Redesigning a nanobody against a HEPN AbiU2-like domain-containing protein

The target is a HEPN AbiU2-like domain-containing protein from Haemophilus haemolyticus.

Target sequence: MMIINIVPDIPLEKDSDDYKELNNIFSYIIDCATEIQVACKLIEKKDSIFNERESKMYLRRFAINGIILNVYRVNELLQRDGCFSKYFLRYKKDIDSILSKYKEGIENYRNSYLAHSKKKGKNGTGITTPQERYDMVYKAIKDEDDFLNDIINLNSLLLSLAKYFDFIKYPAADS

Starting nanobody, numbered sequentially along the chain: DVQLQASGGGSVQAGGSLRLSCVASQNISSFIEMGWYRQVPGSQRERVALILLSATGQAGSVEGRFTISRDNAKNSIYLQMNNLKPEDSAVYYCRAYRGSSYWGQGTQVTVSS

Co-folded model of the target and the binder:
Amino acid sequence: MMIINIVPDIPLEKDSDDYKELNNIFSYIIDCATEIQVACKLIEKKDSIFNERESKMYLRRFAINGIILNVYRVNELLQRDGCFSKYFLRYKKDIDSILSKYKEGIENYRNSYLAHSKKKGKNGTGITTPQERYDMVYKAIKDEDDFLNDIINLNSLLLSLAKYFDFIKYPAADS
Amino acid sequence: DVQLQASGGGSVQAGGSLRLSCVASQNISSFIEMGWYRQVPGSQRERVALILLSATGQAGSVEGRFTISRDNAKNSIYLQMNNLKPEDSAVYYCRAYRGSSYWGQGTQVTVSS
Repeated sequence: MMIINIVPDIPLEKDSDDYKELNNIFSYIIDCATEIQVACKLIEKKDSIFNERESKMYLRRFAINGIILNVYRVNELLQRDGCFSKYFLRYKKDIDSILSKYKEGIENYRNSYLAHSKKKGKNGTGITTPQERYDMVYKAIKDEDDFLNDIINLNSLLLSLAKYFDFIKYPAADS
Repeated sequence: DVQLQASGGGSVQAGGSLRLSCVASQNISSFIEMGWYRQVPGSQRERVALILLSATGQAGSVEGRFTISRDNAKNSIYLQMNNLKPEDSAVYYCRAYRGSSYWGQGTQVTVSS
């Protein structure tokens, strides 16, 4: 795993209200990033769990869906939070740059996933076709190898940001 | 359409240093990612250092011994490798990424004990 050096744009006081807010946000982000990491491992030829081709295909789709939903959650949370922009604007810009390629596709997939699960298929049957469901995924991720490359890099940055707070939170977060 | 030329490999004793260079045929400031990978025969390529937009990083496996840098004026990236160990012996590849991956031809690093 890549270790990225994190330095805030302006000083962030330990135990400030802003620190506490960001710490809470990144406690949620670390869960998302962990799910993304697991999903990436499931895609990277980790098919020892299943022997059947069909089960492997559905495992891969499950993993990609997990990545898309967690990236959506991360983006929603970080876009709304002024504290992140205040102290980590440089990294917010990096995250936005990585995600710019996928932003529209992820949003459309999330909206279409909910809608298609409840409406009739293209031919008026009420059920989407396998090709339609495949097409929704590919609109979101485009090239799978490039998608995984960008997601692994995004996740390295997210985990490194979260680790910044885990280190600083040590005195306050003793369980 | 982007050519990468890696150089600077060679043989060195354990504890020594090497500096790898990678020169690009186009302006490197436009790449989202640049990095160094290494490969031992029979294994997959391992990323050891990364420039990701404004950030830099290295693999935990290199234990802080490697530093990546770039010089936009020379269209080059570098890998400074210090305190080399025999397990660092590999072919080192530079990579640039801008919607597609571009790879250098590799440069052999051999660390003898």

Every structure here is computed, and whether a replacement strengthens or weakens binding is likewise predicted, not measured.

The first trial changes the binder's Leu53 to Arg in CDR2, where the leucine rests against the target's Asp94 and Ile98. In short, binding is likely much better. Arg53 hydrogen bonds to target Ser97 and, through its backbone, to Asp94, while binder Leu52 shifts from Ile98 to Asp94 and Leu157. A long polar side chain probably suits this partly polar stretch of helix better than leucine does. This variant becomes the working design.

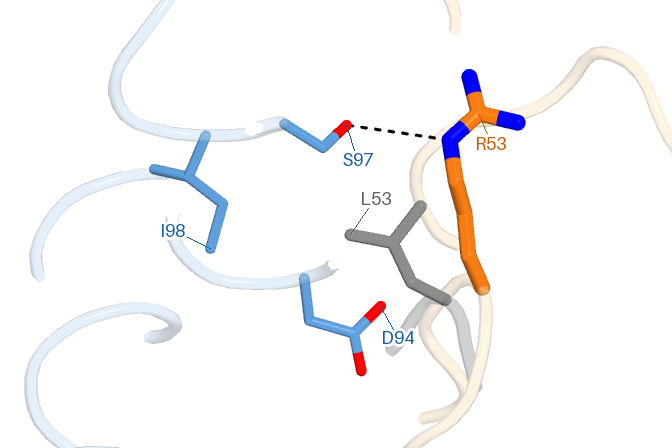
Leu53 to Arg beside target Asp94, Ser97 and Ile98, with the old side chain gray, the new one orange and the target's residues blue. In every panel, a dashed line is a polar contact in that particular model; a bond that most other predictions lack is treated as absent in the text.

The second trial changes Thr56 to Ser and Gly57 to Trp in CDR2, and Gly99 to Ile in CDR3. Thr56 and Gly57 only graze the target's N-terminal loop around Ile3 and Ile4, and Gly99 grazes target Asp146. With these replacements, the binder's hold is predicted to loosen greatly. No reliable complex emerges. Large side chains in place of glycines may crowd the interface or strain the loops, and all three replacements are dropped.

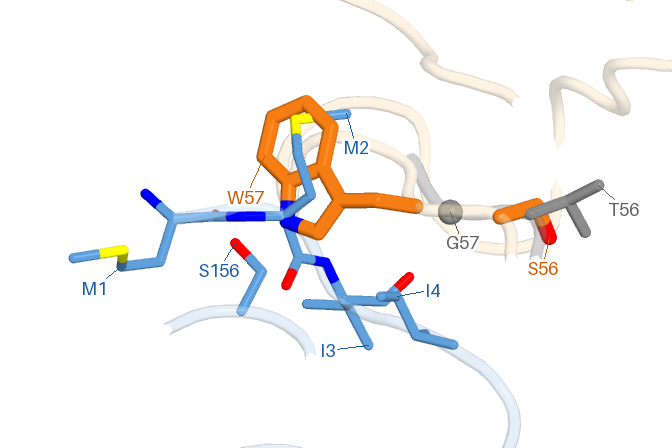
Gly57 to Trp and Thr56 to Ser, overlaid on the working design near target Met2, Ile3 and Ile4.

The third trial pairs Leu52 to Ser with Thr56 to Ser. Leu52 lies against the target's Asp94, Asn153 and Leu157, whereas Thr56 only brushes its N-terminal loop. The modelled interaction suffers badly, and the binder cannot be placed with confidence. Losing leucine's nonpolar bulk is a plausible cause, although Ser56 may contribute. Neither is kept.

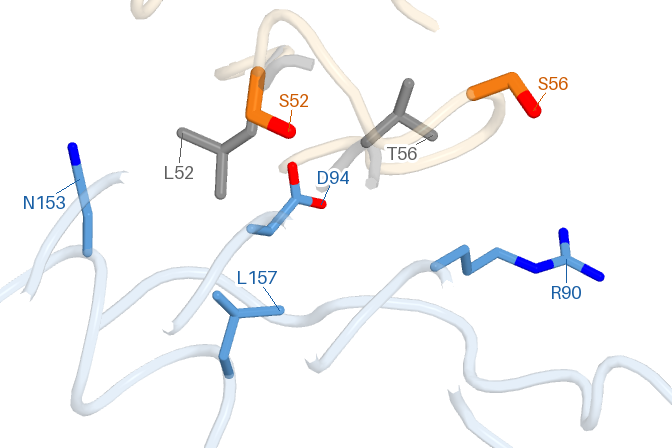
Leu52 to Ser and Thr56 to Ser, overlaid on the working design near target Asp94, Asn153 and Leu157.

The fourth trial changes Glu33 to Lys in CDR1 and Ala59 to Tyr in CDR2. Glu33 hydrogen bonds to the target's Asn149 and Asn153, and Ala59 skims its Met2. Predicted binding falls far below that of the working design, with no dependable arrangement of the chains. Lysine cannot accept hydrogen bonds as a carboxylate does, which may matter, as may tyrosine's size. Both are discarded.

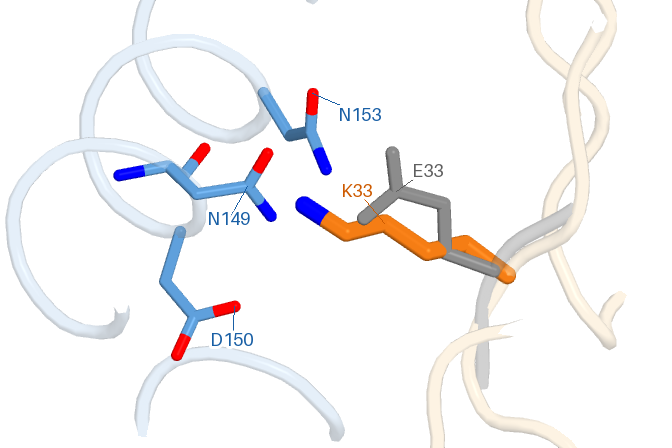
Glu33 to Lys, overlaid on the working design near target Asn149, Asp150 and Asn153.

The fifth trial changes Leu50 to Trp, Leu52 to His and Tyr97 to Lys. On the target, Leu50 meets Met2 and Asn153, and Leu52 meets Asp94, Asn153 and Leu157. Tyr97, in CDR3, leans on target Asp146 and hydrogen bonds to Lys101. The combination appears highly detrimental to predicted binding, and the complex is left uncertain. Rigid rings may fit poorly where the leucines sit, and the new lysine could repel Lys101. The working design stands.

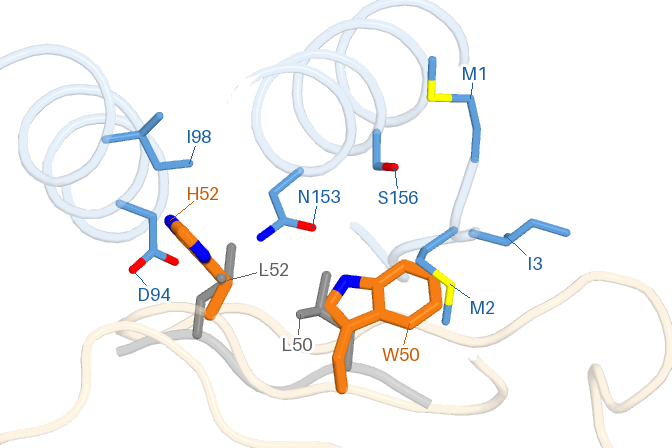
Leu52 to His and Leu50 to Trp, overlaid on the working design near target Met2, Asp94, Ile98 and Asn153.

The sixth trial combines Leu50 to Tyr with Gly57 to Pro. Leu50 contacts the target's Met2 and Asn153, while Gly57 lies lightly along Met2 to Ile4. The prediction flags a possible large loss of affinity. Without a trustworthy complex, one can only suggest that tyrosine is too bulky or that proline distorts CDR2. Neither goes forward.

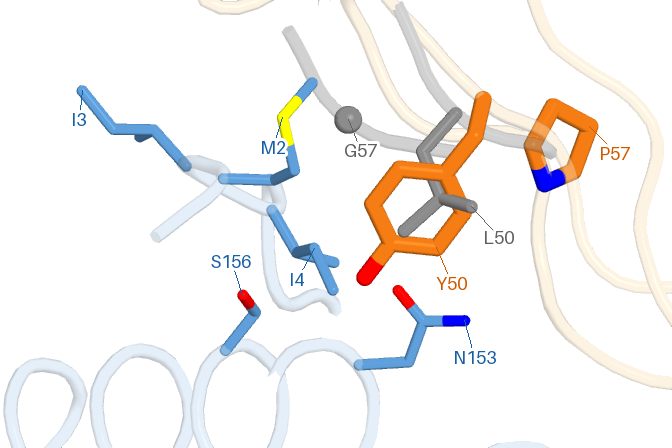
Leu50 to Tyr and Gly57 to Pro, overlaid on the working design near target Met2, Ile3, Ile4 and Asn153.

The seventh trial changes only Gln58 to Tyr. The backbone of this CDR2 residue hydrogen bonds to the backbone of target Ile3. In short, binding is likely much worse. The backbone bond survives and binder Tyr97 gains contact with target Asp150, but binder Leu50 leaves Asn153 and Ala55 leaves Ile4. These small shifts do not readily explain so large a drop. The working design keeps Gln58.

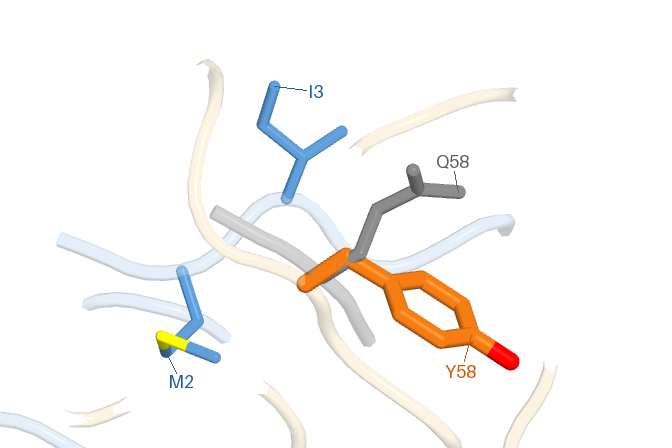
Gln58 to Tyr beside target Met2 and Ile3.

The eighth trial changes Arg53 to Lys, Ser54 to Glu and Arg95 to Ser. Arg53 bonds to the target's Asp94 and Ser97, Ser54 touches Arg90 and bonds through its backbone to Asp94, and Arg95, in CDR3, bonds to Asn149. With all three replaced, the hold is expected to weaken sharply. No convincing complex forms in the model. Glutamate near Asp94 may be repelled, and the arginines' hydrogen bonds may be missed. The set is rejected.

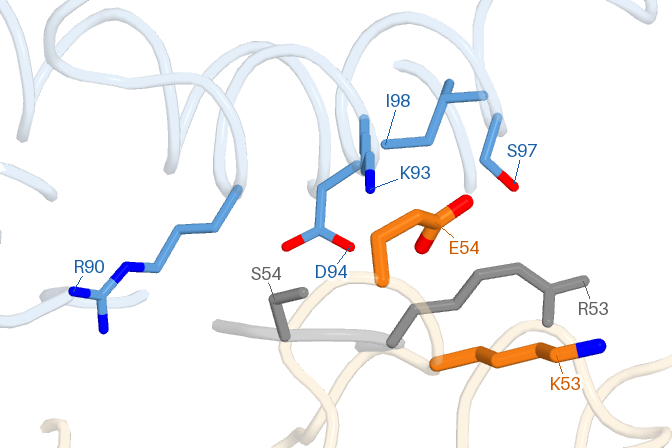
Ser54 to Glu and Arg53 to Lys, overlaid on the working design near target Arg90, Asp94 and Ser97.

The ninth trial changes Ser54 to Thr, Arg95 to Phe and Tyr97 to Asn. Ser54 sits against the target's Arg90 and Asp94, Arg95 bonds to Asn149, and Tyr97 contacts Lys101 and Asp146. The computed interaction suffers greatly. Thr54 adds hydrogen bonds to Asp94 and the Arg90 backbone, and Asn97 bonds to target Asp150, but Phe95 scarcely reaches Asn149. Losing arginine beside this polar, acidic patch may outweigh the gains, though the effects cannot be separated. None is retained.

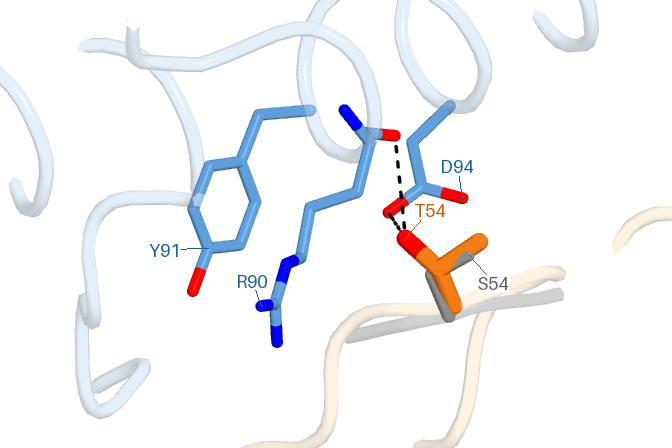
Ser54 to Thr beside target Arg90, Tyr91 and Asp94.

The tenth trial changes Ser54 to Asn, Gln58 to Asn and Arg95 to Ile. The old residues meet the target at Arg90 and Asp94, at Ile3, and at Asn149, respectively. Predicted binding is far down on the working design, and the binder's placement is unresolved. Isoleucine's side chain cannot hydrogen bond to Asn149, which is one possible cause among several. The variant is set aside.

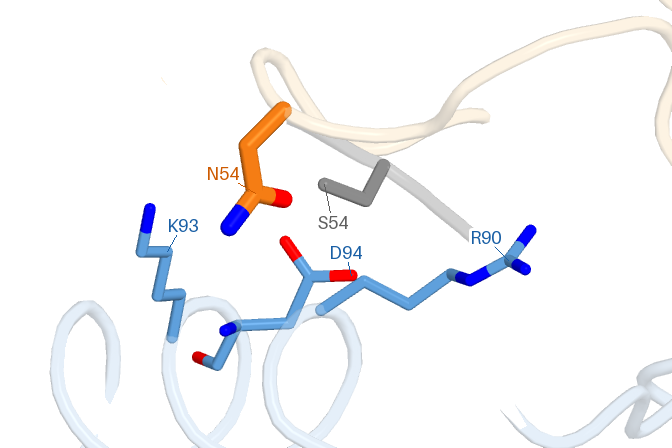
Ser54 to Asn, overlaid on the working design near target Arg90, Lys93 and Asp94.

The eleventh trial changes Arg98 to Ser and Gly99 to Arg in CDR3. Arg98 has no lasting contact with the target, and Gly99 just reaches its Asp146. The pair appears beneficial to predicted binding. Ser98 and Arg99 only skim target Lys101 and Asp146, respectively, but binder Tyr97 now rests on Asp150 and hydrogen bonds to it. Moving the positive charge away from Lys101 and toward Asp146 may help, although the contacts do not establish this. Both replacements enter the working design.

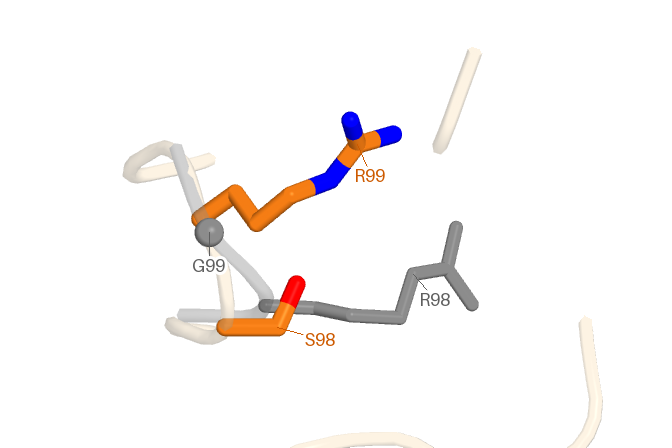
Gly99 to Arg and Arg98 to Ser, with no target residue near enough to be drawn.

The twelfth trial changes Glu33 to Asp, Gln58 to Tyr and Tyr97 to Ser. Glu33 bonds to the target's Asn149 and Asn153, and Gln58 to the Ile3 backbone. Tyr97 bonds to Lys101 and Asp150 and lies against Asp146, Asn149 and Asp150. The prediction points to a possible gain in affinity. Binder Ser97 preserves the bonds to Lys101 and Asp150, Tyr58 keeps the backbone bond, and Asp33 keeps Asn153 despite lying near the like-charged Asp150. Binder Ile32 now settles against the target's Ser97, Ile98 and Lys101, perhaps because shorter side chains let CDR1 approach. All three are adopted, including Tyr58, which fared poorly alone, so its effect may depend on context.

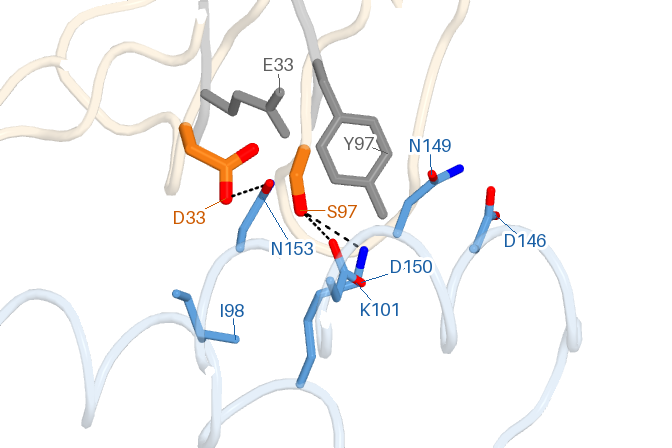
Tyr97 to Ser and Glu33 to Asp among target Lys101, Asn149, Asp150 and Asn153.

The thirteenth trial changes Thr56 to Leu and the binder's Ser97 to His. Thr56 skirts the target's Ile3 to Asn5, and the serine bonds to its Lys101 and Asp150. In short, binding is likely far worse. Leu56 stays peripheral, while His97 keeps only the Asp150 bond, and binder Ile32 also loses Lys101. Histidine may be poorly shaped to bridge the two charges. The working design is unchanged.

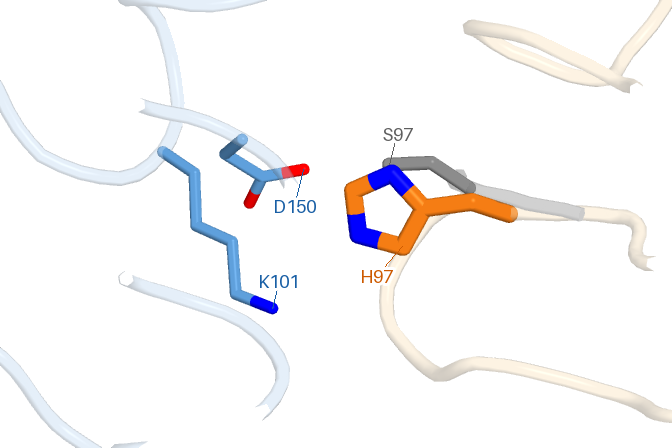
Binder Ser97 to His beside target Lys101 and Asp150.

The fourteenth trial changes Leu52 to Thr and Ser54 to Asp. Leu52 rests on target Asp94, while Ser54 hydrogen bonds to that residue and touches Arg90 and Tyr91. With this pair, the hold is predicted to loosen markedly. Thr52 gains a bond to Asp94, but Asp54 brings a negative charge beside it, and both positions 53 and 54 lose their bonds to it. Repulsion is a likely contributor. Both are dropped.

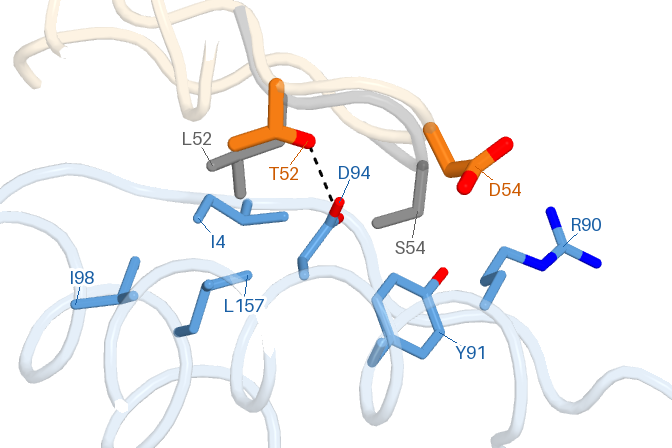
Ser54 to Asp and Leu52 to Thr near target Arg90, Tyr91, Asp94 and Ile98.

The fifteenth trial changes Ile32 to Leu in CDR1, where isoleucine fits against the target's Ser97, Ile98 and Lys101. The predicted interaction suffers. Leu32 keeps Ser97 and Lys101 but misses Ile98, and binder Ser54 loses its contact with Tyr91 and a bond to Asp94. Since the two side chains are isomers, the position of the branch probably matters. Ile32 stays.

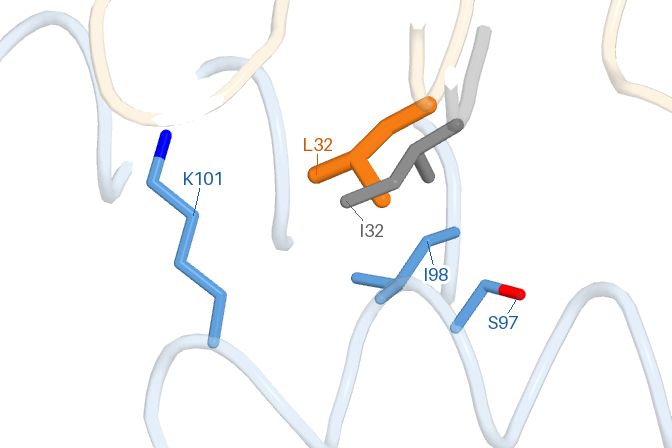
Ile32 to Leu beside target Ser97, Ile98 and Lys101.

The sixteenth trial changes Arg53 to Tyr, Thr56 to Met and Gly57 to Phe. Arg53 bonds to the target's Asp94 and Ser97, and the other two lightly touch its N-terminal loop. Expected binding drops far below that of the working design, and no credible complex is found. Arginine's loss or crowding at position 57 could be responsible. None is kept.

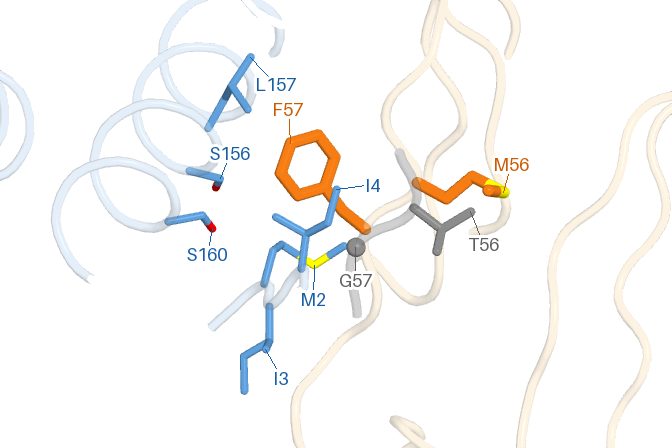
Gly57 to Phe and Thr56 to Met, overlaid on the working design near target Met2, Ile3, Ile4 and Leu157.

The best design is therefore that of the twelfth trial, carrying Asp33, Arg53, Tyr58, Ser97, Ser98 and Arg99. Its interface is modelled with confidence, and it is predicted to bind far better than the starting nanobody.

Final sequence: DVQLQASGGGSVQAGGSLRLSCVASQNISSFIDMGWYRQVPGSQRERVALILRSATGYAGSVEGRFTISRDNAKNSIYLQMNNLKPEDSAVYYCRASSRSSYWGQGTQVTVSS

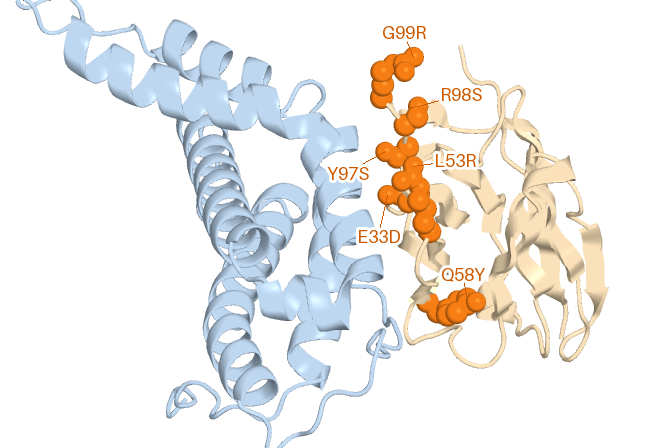
The whole final complex, with the target pale blue, the binder pale orange and side chains that differ from the start as orange spheres.

Against the target helix running from Arg90 to Lys101, the predictions favor arginine at binder position 53 and isoleucine at 32, the preferences supported by single replacements. They also lean toward leucine at 52 and a small, neutral serine at 54, both beside Asp94. Against the helix from Asp146 to Asn153, they favor polar partners: an acidic residue at 33 for Asn153, Arg95 in a salt bridge with Asp150, and a hydroxyl at 97 linking Asp150 to Lys101. Ser98 and Arg99 are favored as a pair. Binder Leu50 covers Asn153, framework Arg47 meets Met2, Asn149 and Ile152, and the backbone at 58 pairs with Ile3.

The predictions discourage rings at binder positions 50 and 52, acidic residues at 54, bulky or rigid substitutes for Gly57, a positive charge at 33 and the removal of Arg95. These cautions are less certain, because each comes from replacements made in combination.